# Mutating an antibody interface against Hfq

Hfq is a bacterial RNA-binding protein that helps small RNAs pair with messenger RNAs.

Target sequence: MAKSQINVQDQFLNKVRKEKIWVNVQLTTGKELEGYITSFDNFSLILKSSTDQLIYKHAISCISPYDKTGKFQTFEEKPGT

The starting binder is an antibody Fv: VH: QVQLLESGAELARPGASVKLSCKASGYTFTDYNMQWVRQRPGQGLEWIGAIYLKFDVTRYSQKFKGKATLTADTSSSTASMQLSSLASEDSAVYYCARTLLVDTYWGQGTSVTVSS VL: DIQMTQSPSSLSASLGGKVTITCKANQDIFDKLAWYQHKPGKGPRLLIYYGDELQSGISSRFSGSGSGRDYSFSISNLEPEDAATYYCLQTYSDVWTFGGGTKLEIK

The two are predicted to dock like this:
């Protein structure tokens, strides 16, 4: 994969982290988790809600941020199918 | 409680090799990364490399490729760095650090002295 | 490897004063910038991460700011214990890079 696609992920993740945007994280198992992304690296992220959860990026299918009106935002970059 | 037990000070001749170790306890060794950093006398901190134990991935600063070799033994919870072809500029204090994202724990440092 | 340019290389300042140190990366590092304090005979100590986030247990006299390539670090109300060398560190890449360091002396 080209490195430019990794930079788009980093831009997205850093934006939602910095702006404290509530997100939905869908795992490859279909399980859905919600929270704030408080930190991340190339392999993992911390999703904070009532507890902190370490989530490995390879287990994530998509991340969907909520908009400022409380409705679901769609500015994520979906992985290739 | 987290502990990093570093190997003792080393005195070596030019051209030799040394192996520094960093034995971990008080946490699940393979869940964390291990960083290696040095400081030469009168110089700044230099990042050498890291081993990402969960994924068995090793990364090196370009400067230290061919100089440093990072390994880990999960049965003894020990990370090691071998320094080869030692020269006087390799005289430094060497640190190991356990990291996961912003969770960090630093060793106290191990001195290596290379003298002719 | 990402290059980090830190300035100044040394500072002298008075107790109760304020100092500011800067780091510039040669590419965007997406706020993945830490500030460390290092004193002789001790391991490095993390002060600030993500450019502006204070590590647990660290005094609020330490602060950071910046984004993209340009980052600043400040110490206010200087105390004698602040005499140390300070480093920025980029952690965006899998290959980390320290800045050159800033030695702070307290008069």
């Amino acid at each position: 994969m080209a490195k430019s696609q990794i930079n788009v992920q980093d831009q997205f993740l850093n934006k939602v982290r910095k702006e404290k945007i509530w997100v939905n994280v869908q795992l490859t198992t279909g399980k859905e988790l919600e929270g704030y992304i408080t930190s991340f690296d190339n392999f993992s992220l911390i999703l904070k809600s009532s507890t902190d959860q370490l989530i490995y990026k390879h287990a994530i299918s998509c991340i969907s941020p909520y908009d400022k009106t409380g409705k679901f935002q769609t500015f994520e970059e979906k992985p290739g199918t | 409680q987290v502990q990093l037990l570093e190997s003792g000070a080393e005195l070596a001749r030019p051209g030799a090799s040394v192996k520094l170790s960093c034995k971990a306890s008080g946490y699940t060794f393979t869940d964390y990364n291990m960083q290696w950093v040095r400081q030469r006398p009168g110089q700044g901190l230099e990042w050498i490399g890291a081993i990402y134990l969960k994924f068995d991935v090793t990364r090196y600063s370009q400067k230290f490729k061919g100089k440093a070799t990072l390994t880990a033994d999960t049965s003894s919870s020990t990370a090691s760095m071998q320094l080869s072809s030692l020269a006087s500029e390799d005289s430094a204090v060497y640190y190991c650090a356990r990291t996961l994202l912003v969770d960090t724990y630093w060793g106290q440092g191990t001195s290596v002295t290379v003298s002719s | 490897d990402i290059q980090m340019t830190q300035s100044p290389s040394s500072l002298s300042a008075s107790l109760g004063g304020k100092v500011t140190i800067t780091c510039k990366a040669n590419q965007d590092i997406f706020d993945k910038l830490a500030w460390y304090q290092h004193k002789p005979g001790k391991g490095p100590r993390l002060l600030i991460y993500y450019g502006d986030e204070l590590q647990s247990g660290i005094s609020s006299r330490f602060s950071g700011s910046g984004s993209g390539r340009d980052y600043s670090f400040s110490i206010s109300n200087l105390e004698p214990e602040d005499a140390a060398t300070y480093y920025c560190l980029q952690t965006y890449s899998d290959v980390w890079t320290f800045g050159g360091g800033t030695k702070l002396e307290i008069k």

The site on Hfq spans a helix carrying D10, Q11, N14, R17 and K18, the loop before it around N7, and neighbouring strands and a turn carrying S39 to I46 and Y56. Binder residues are labelled heavy or light and numbered sequentially along each chain; unlabelled residues belong to Hfq.

All structures and binding outcomes here come from computation, not experiment. Each step mutates the parent, the best design so far, and is compared with it.

## Step 1: light Y50L

What happens when leucine replaces this CDR-L2 tyrosine?

Prediction: The effect is positive, and the variant becomes the parent. Tyrosine lay against R17 and S39 and hydrogen-bonded to the F40 backbone; leucine keeps only R17. Light E53 also loses its salt bridge to R17. However, light F30 gains contact with D10 and N14, and light D31 with K18, so the smaller residue may let CDR-L1 settle against the helix.

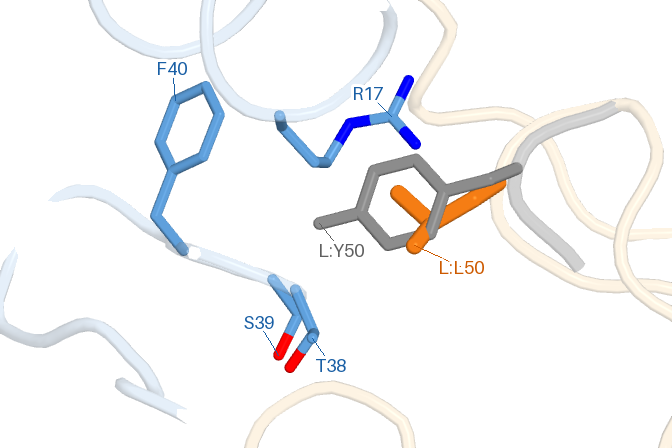
Light Y50L beside R17, S39 and F40, with the old side chain gray, the new one orange and target residues blue. Here and below, any dashes link polar atoms that lie close in one sampled model; the description keeps to bonds found in a majority of the models.

## Step 2: light Y92R

How does arginine fare at this CDR-L3 position?

Prediction: It scores below the parent. Tyrosine touched D10 and hydrogen-bonded to it. Arginine forms a salt bridge there and a hydrogen bond to N7, while light K32 also pairs with D10 and light D31 loses its close packing with K18. The contacts do not readily explain the decline, though exposed charge pairs often barely repay the cost of displacing water.

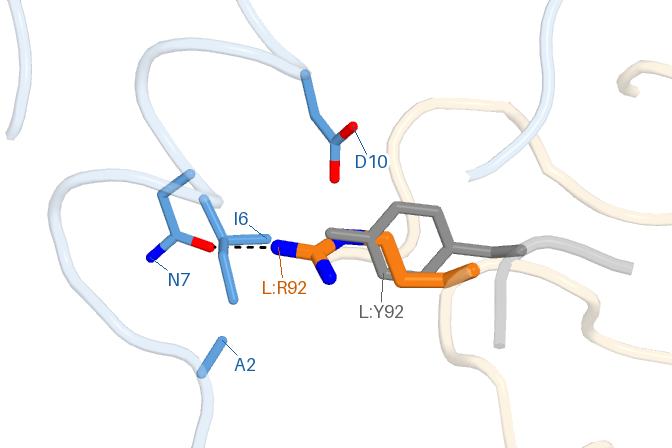
Light Y92R near N7 and D10.

## Step 3: light K32Q

What follows from exchanging this CDR-L1 lysine for glutamine?

Prediction: The variant is a better predicted binder and is carried forward. Glutamine keeps the hydrogen bond to the F40 backbone but gives up lysine's packing against that residue. A neutral amide may supply the bond without the cost of partly burying a charge.

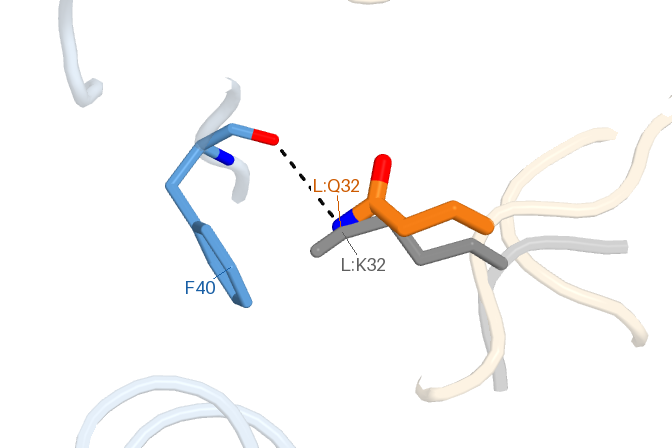
Light K32Q beside F40.

## Step 4: heavy F55T, light F30Y/L50M

What do these changes in CDR-H2, L1 and L2 do together?

Prediction: The effect is strongly negative. Heavy F55 rested against F43, Y56 and H58, whereas threonine makes no lasting contact. Light Y30 bonds to the Q5 and N7 backbone but leaves N14. Light M50 reaches beyond R17 to S39 and F40, and light Q32 loses its F40 hydrogen bond. Losing the heavy-chain ring is a plausible cause, but no mutation is isolated.

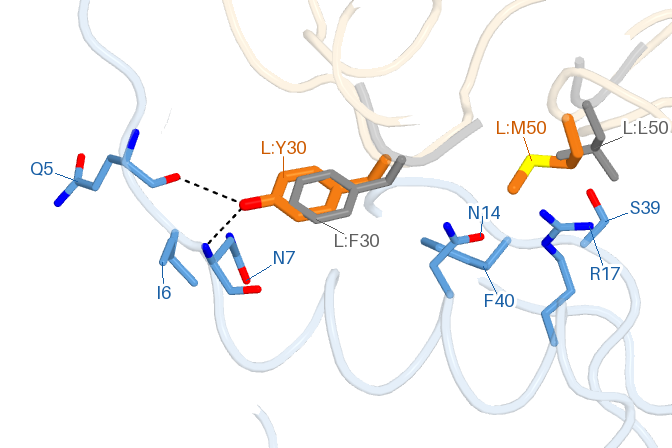
Light F30Y/L50M with N7, N14, R17, S39 and F40.

## Step 5: light D31Y

How does tyrosine compare with this CDR-L1 aspartate?

Prediction: It scores far below the parent, with no reliable placement on Hfq. Aspartate hydrogen-bonded to N14 and formed salt bridges with R17 and K18. A bulky, neutral ring probably cannot replace a compact negative charge on this basic stretch of helix.

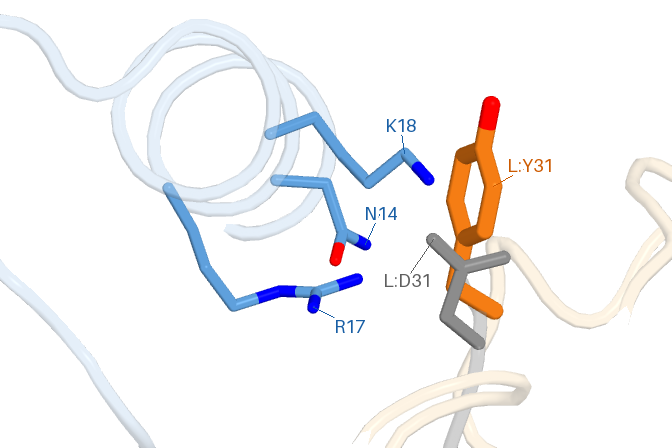
Light D31Y near N14, R17 and K18.

## Step 6: light D94Y

And what does the same exchange do in CDR-L3?

Prediction: The variant is a much poorer predicted binder, and its position on Hfq is uncertain. Aspartate touched N42 and hydrogen-bonded to it. Tyrosine may be too large to present its polar group at the same spot.

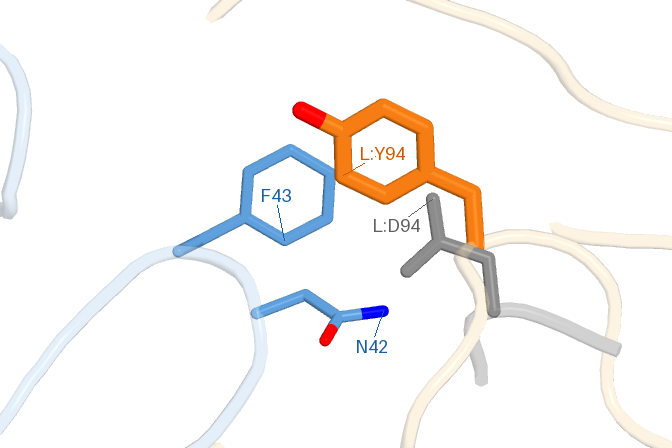
Light D94Y beside N42 and F43.

## Step 7: light Q32V

What is the effect of valine at light 32?

Prediction: Strongly negative, with no dependable model of the complex. Glutamine donated a hydrogen bond to the F40 backbone, as lysine did before it. Valine's side chain cannot, which may leave that backbone group without a partner.

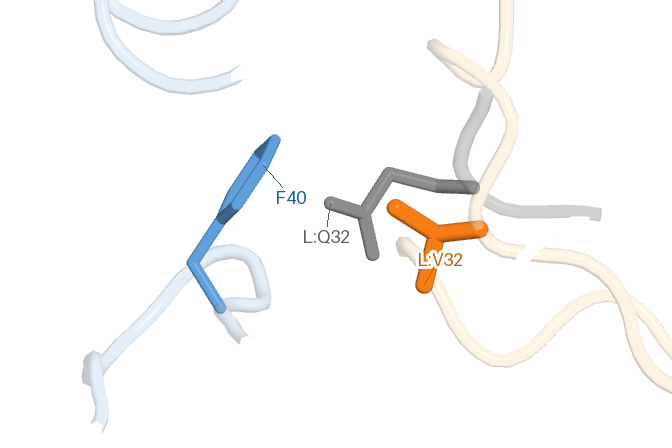
Light Q32V next to F40.

## Step 8: heavy Y52L/V57L, light F30Y

How do two CDR-H2 leucines combine with a CDR-L1 tyrosine?

Prediction: The combination scores above the parent and replaces it. Heavy L52 maintains tyrosine's contact with F43, and heavy L57 reaches that ring where valine made no steady contact. Light Y30 keeps phenylalanine's contacts with D10, Q11 and N14, including the bond from its own backbone to N14. It also touches N7 and hydrogen-bonds to the N7 backbone.

Both a fuller hydrophobic cradle for F43 and the added hydroxyl could help, but their shares cannot be separated. Light F30Y also appeared in step 4, so it does not guarantee a gain.

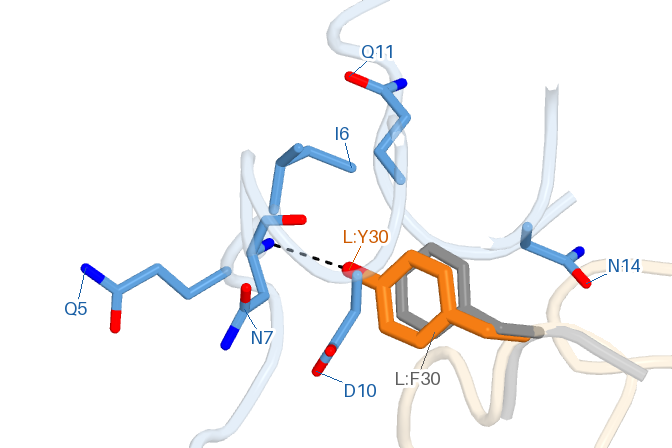
Light F30Y with N7, D10, Q11 and N14.

## Step 9: light D31E

What happens if this acidic side chain grows by one carbon?

Prediction: The result is a poorer predicted binder. Glutamate retains the N14 hydrogen bond and the salt bridges to R17 and K18, but no longer nestles against N14. Light Y30 also loses its backbone bond to N14. The extra length may push the loop slightly off the helix, suggesting that reach matters alongside charge.

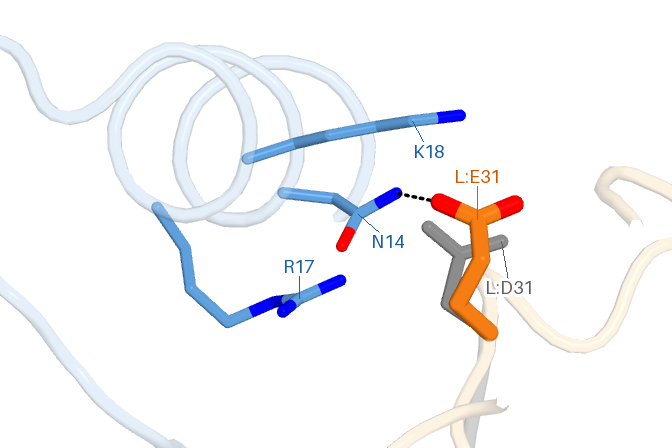
Light D31E facing N14, R17 and K18.

## Step 10: light D94G

How does the design respond to glycine at light 94?

Prediction: It scores well below the parent. The N42 hydrogen bond disappears, and glycine only grazes that residue. Light Q32 also loses its F40 bond, and light Y30 its packing with N7. Since both tyrosine and glycine fare badly, aspartate's polar contact probably helps position the light chain, though glycine may also loosen the loop.

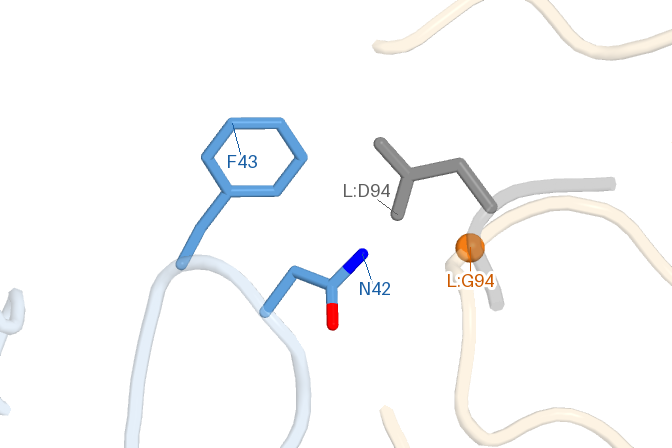
Light D94G near N42 and F43.

## Step 11: heavy K54R, light L50K/Y92M

What comes of altering CDR-H2, L2 and L3 in this way?

Prediction: The effect is sharply negative, and the binding arrangement is unresolved. In the parent, heavy K54 touches Y56, light L50 touches R17 and light Y92 bonds to D10. Lysine at light 50 could repel R17, and methionine lacks tyrosine's hydroxyl, but the individual effects are unknown.

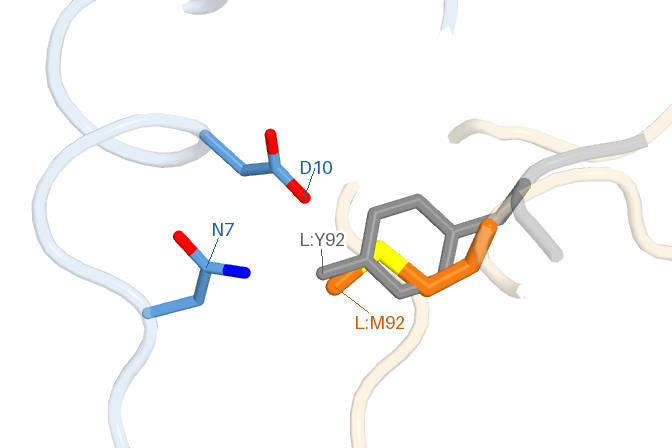
Light Y92M beside N7 and D10.

## Step 12: heavy F55V/L101V, light L50D

How do valines in CDR-H2 and H3 fare with aspartate in L2?

Prediction: They score far below the parent and yield no trustworthy complex. Heavy F55 covered F43 and Y56, while heavy L101 lay against F40, D41 and I46. Shortening both may leave gaps at these largely hydrophobic patches. Any benefit from an acid near R17 cannot be judged in this combination.

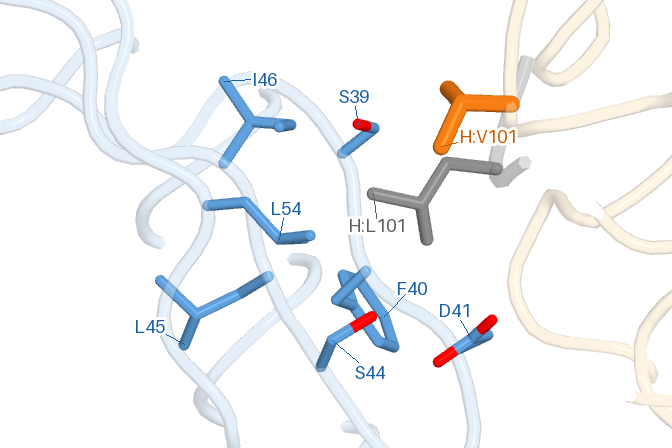
Heavy L101V overlaid on the parent's pose, near F40, D41 and I46.

## Step 13: light Y30T

What does threonine do in place of this CDR-L1 tyrosine?

Prediction: It makes a much poorer predicted binder. Tyrosine spanned N7, D10, Q11 and N14; threonine touches only D10. Light Q32 and light Y92 also lose their hydrogen bonds to F40 and D10. Despite new contacts elsewhere, including heavy L100 with L54, a small hydroxyl-bearing residue seems unable to stand in for the ring.

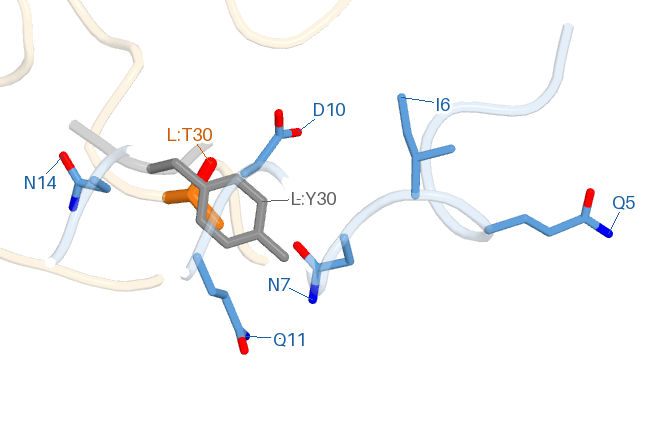
Light Y30T with N7, D10, Q11 and N14.

## Step 14: heavy F55R, light Y30E/D31G

What happens when two rings become charged residues and an aspartate becomes glycine?

Prediction: The effect is heavily negative, leaving the binder without a credible placement. The mutations remove the ring against F43 and Y56, the ring along the helix, and the charge paired with R17 and K18. Light E30 might also repel D10. Any of these could contribute.

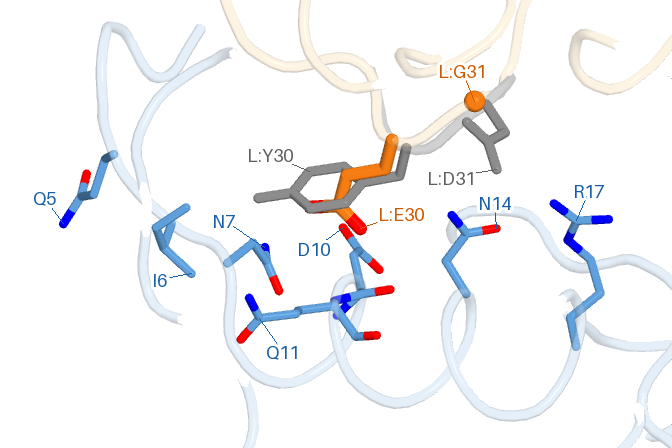
Light Y30E/D31G overlaid on the parent's pose, near D10, Q11, N14 and R17.

## Step 15: heavy L101M, light Q27E/Y30R

How does a CDR-H3 methionine fare with two new charges in CDR-L1?

Prediction: The variant falls far below the parent, and its docking is uncertain. Light Q27 had no stable contact to lose. Methionine may fit against F40, D41 and I46 differently from leucine, and arginine replaces the ring spanning N7 to N14. Step 13 makes that ring a suspect without settling the cause.

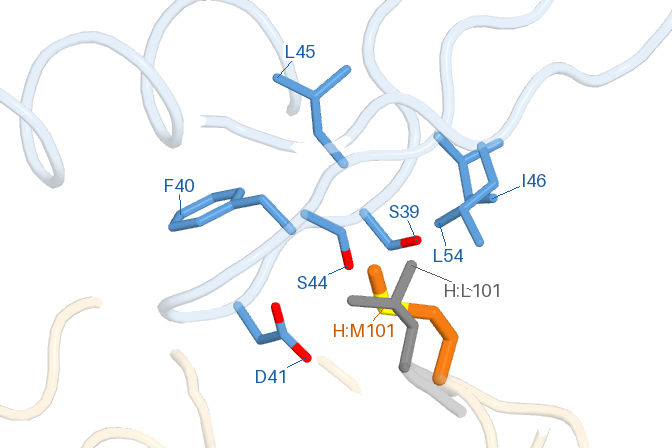
Heavy L101M overlaid on the parent's pose, beside F40, D41 and I46.

## Step 16: light Q32I

What does isoleucine bring to light 32?

Prediction: A large negative effect. Isoleucine touches F40 but cannot make glutamine's hydrogen bond to its backbone. Heavy L57 also loses F43, and light D31 its packing with N14 and K18. Together with valine, this suggests that a branched hydrophobic residue is no substitute for a donor here.

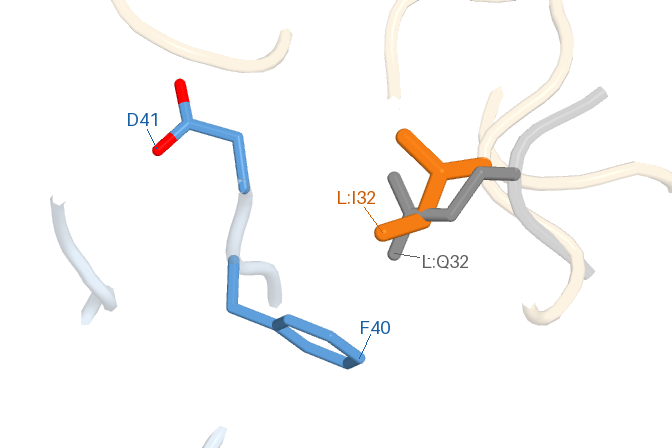
Light Q32I beside F40 and D41.

## Step 17: light Y30H

How does histidine's ring compare with tyrosine's?

Prediction: The variant is a far poorer predicted binder. Histidine keeps Q11 and the bond from its own backbone to N14, but loses N7 and D10. Light Q32 loses its F40 hydrogen bond too. The smaller, more polar ring probably covers the helix less well than phenylalanine or tyrosine.

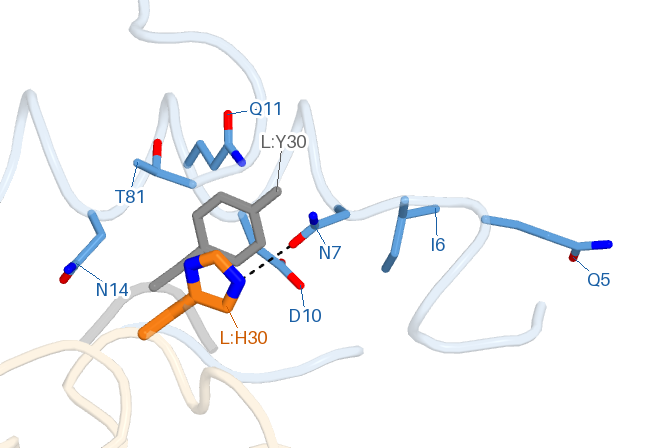
Light Y30H near N7, D10, Q11 and N14.

## Step 18: heavy L52K/F55Y, light D31T

What follows from making these CDR-H2 residues more polar and this CDR-L1 residue neutral?

Prediction: The design scores far below the parent, with no convincing bound arrangement. Lysine and tyrosine would bring a charge and a hydroxyl to the hydrophobic contact with F43, while threonine cannot form aspartate's salt bridges with R17 and K18. Their separate costs are unknown.

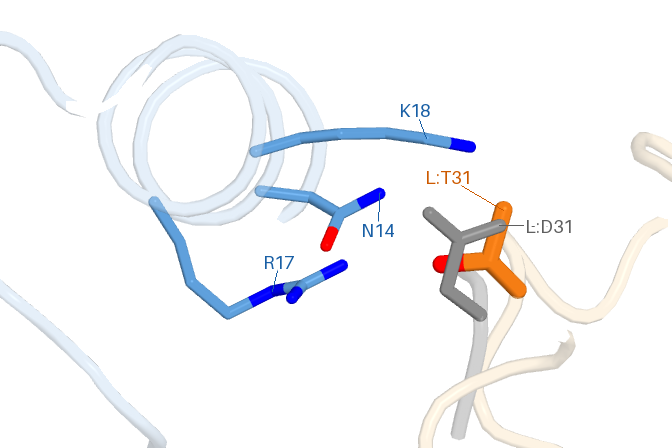
Light D31T overlaid on the parent's pose, facing N14, R17 and K18.

## The resulting design

The best design is the one from step 8, carrying heavy Y52L/V57L and light F30Y/K32Q/Y50L. It is a far better predicted binder than the start, with a confidently modelled interface.

Final sequence: VH: QVQLLESGAELARPGASVKLSCKASGYTFTDYNMQWVRQRPGQGLEWIGAILLKFDLTRYSQKFKGKATLTADTSSSTASMQLSSLASEDSAVYYCARTLLVDTYWGQGTSVTVSS VL: DIQMTQSPSSLSASLGGKVTITCKANQDIYDQLAWYQHKPGKGPRLLIYLGDELQSGISSRFSGSGSGRDYSFSISNLEPEDAATYYCLQTYSDVWTFGGGTKLEIK

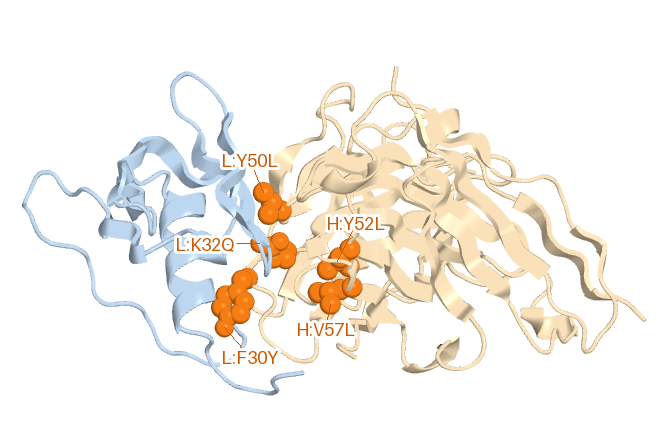
The whole final complex, with Hfq pale blue, the binder pale orange and side chains that differ from the start as orange spheres.

## What Hfq wants from a binder

Along the helix, the predictions favor a large aromatic ring at light 30, with tyrosine reaching N7, and a short acid at light 31 to engage N14, R17 and K18. They prefer leucine to tyrosine at light 50, beside R17, and tyrosine to arginine at light 92, beside D10.

At the strands and turn, they favor glutamine at light 32 as a neutral donor to the F40 backbone, and aspartate at light 94 for N42. The favored heavy chain surrounds F43 with L52, F55 and L57, meets Y56 with K54 and F55, and sets L101 against F40 and I46. These heavy-chain preferences are less certain, because those positions changed only in combinations.

The predictions argue against shrinking the ring at light 30, lengthening or replacing the acid at light 31, putting branched hydrophobic residues at light 32, and either enlarging or removing the side chain at light 94. Opposite charges alone are not enough; side-chain size and hydrogen-bond geometry appear to matter too.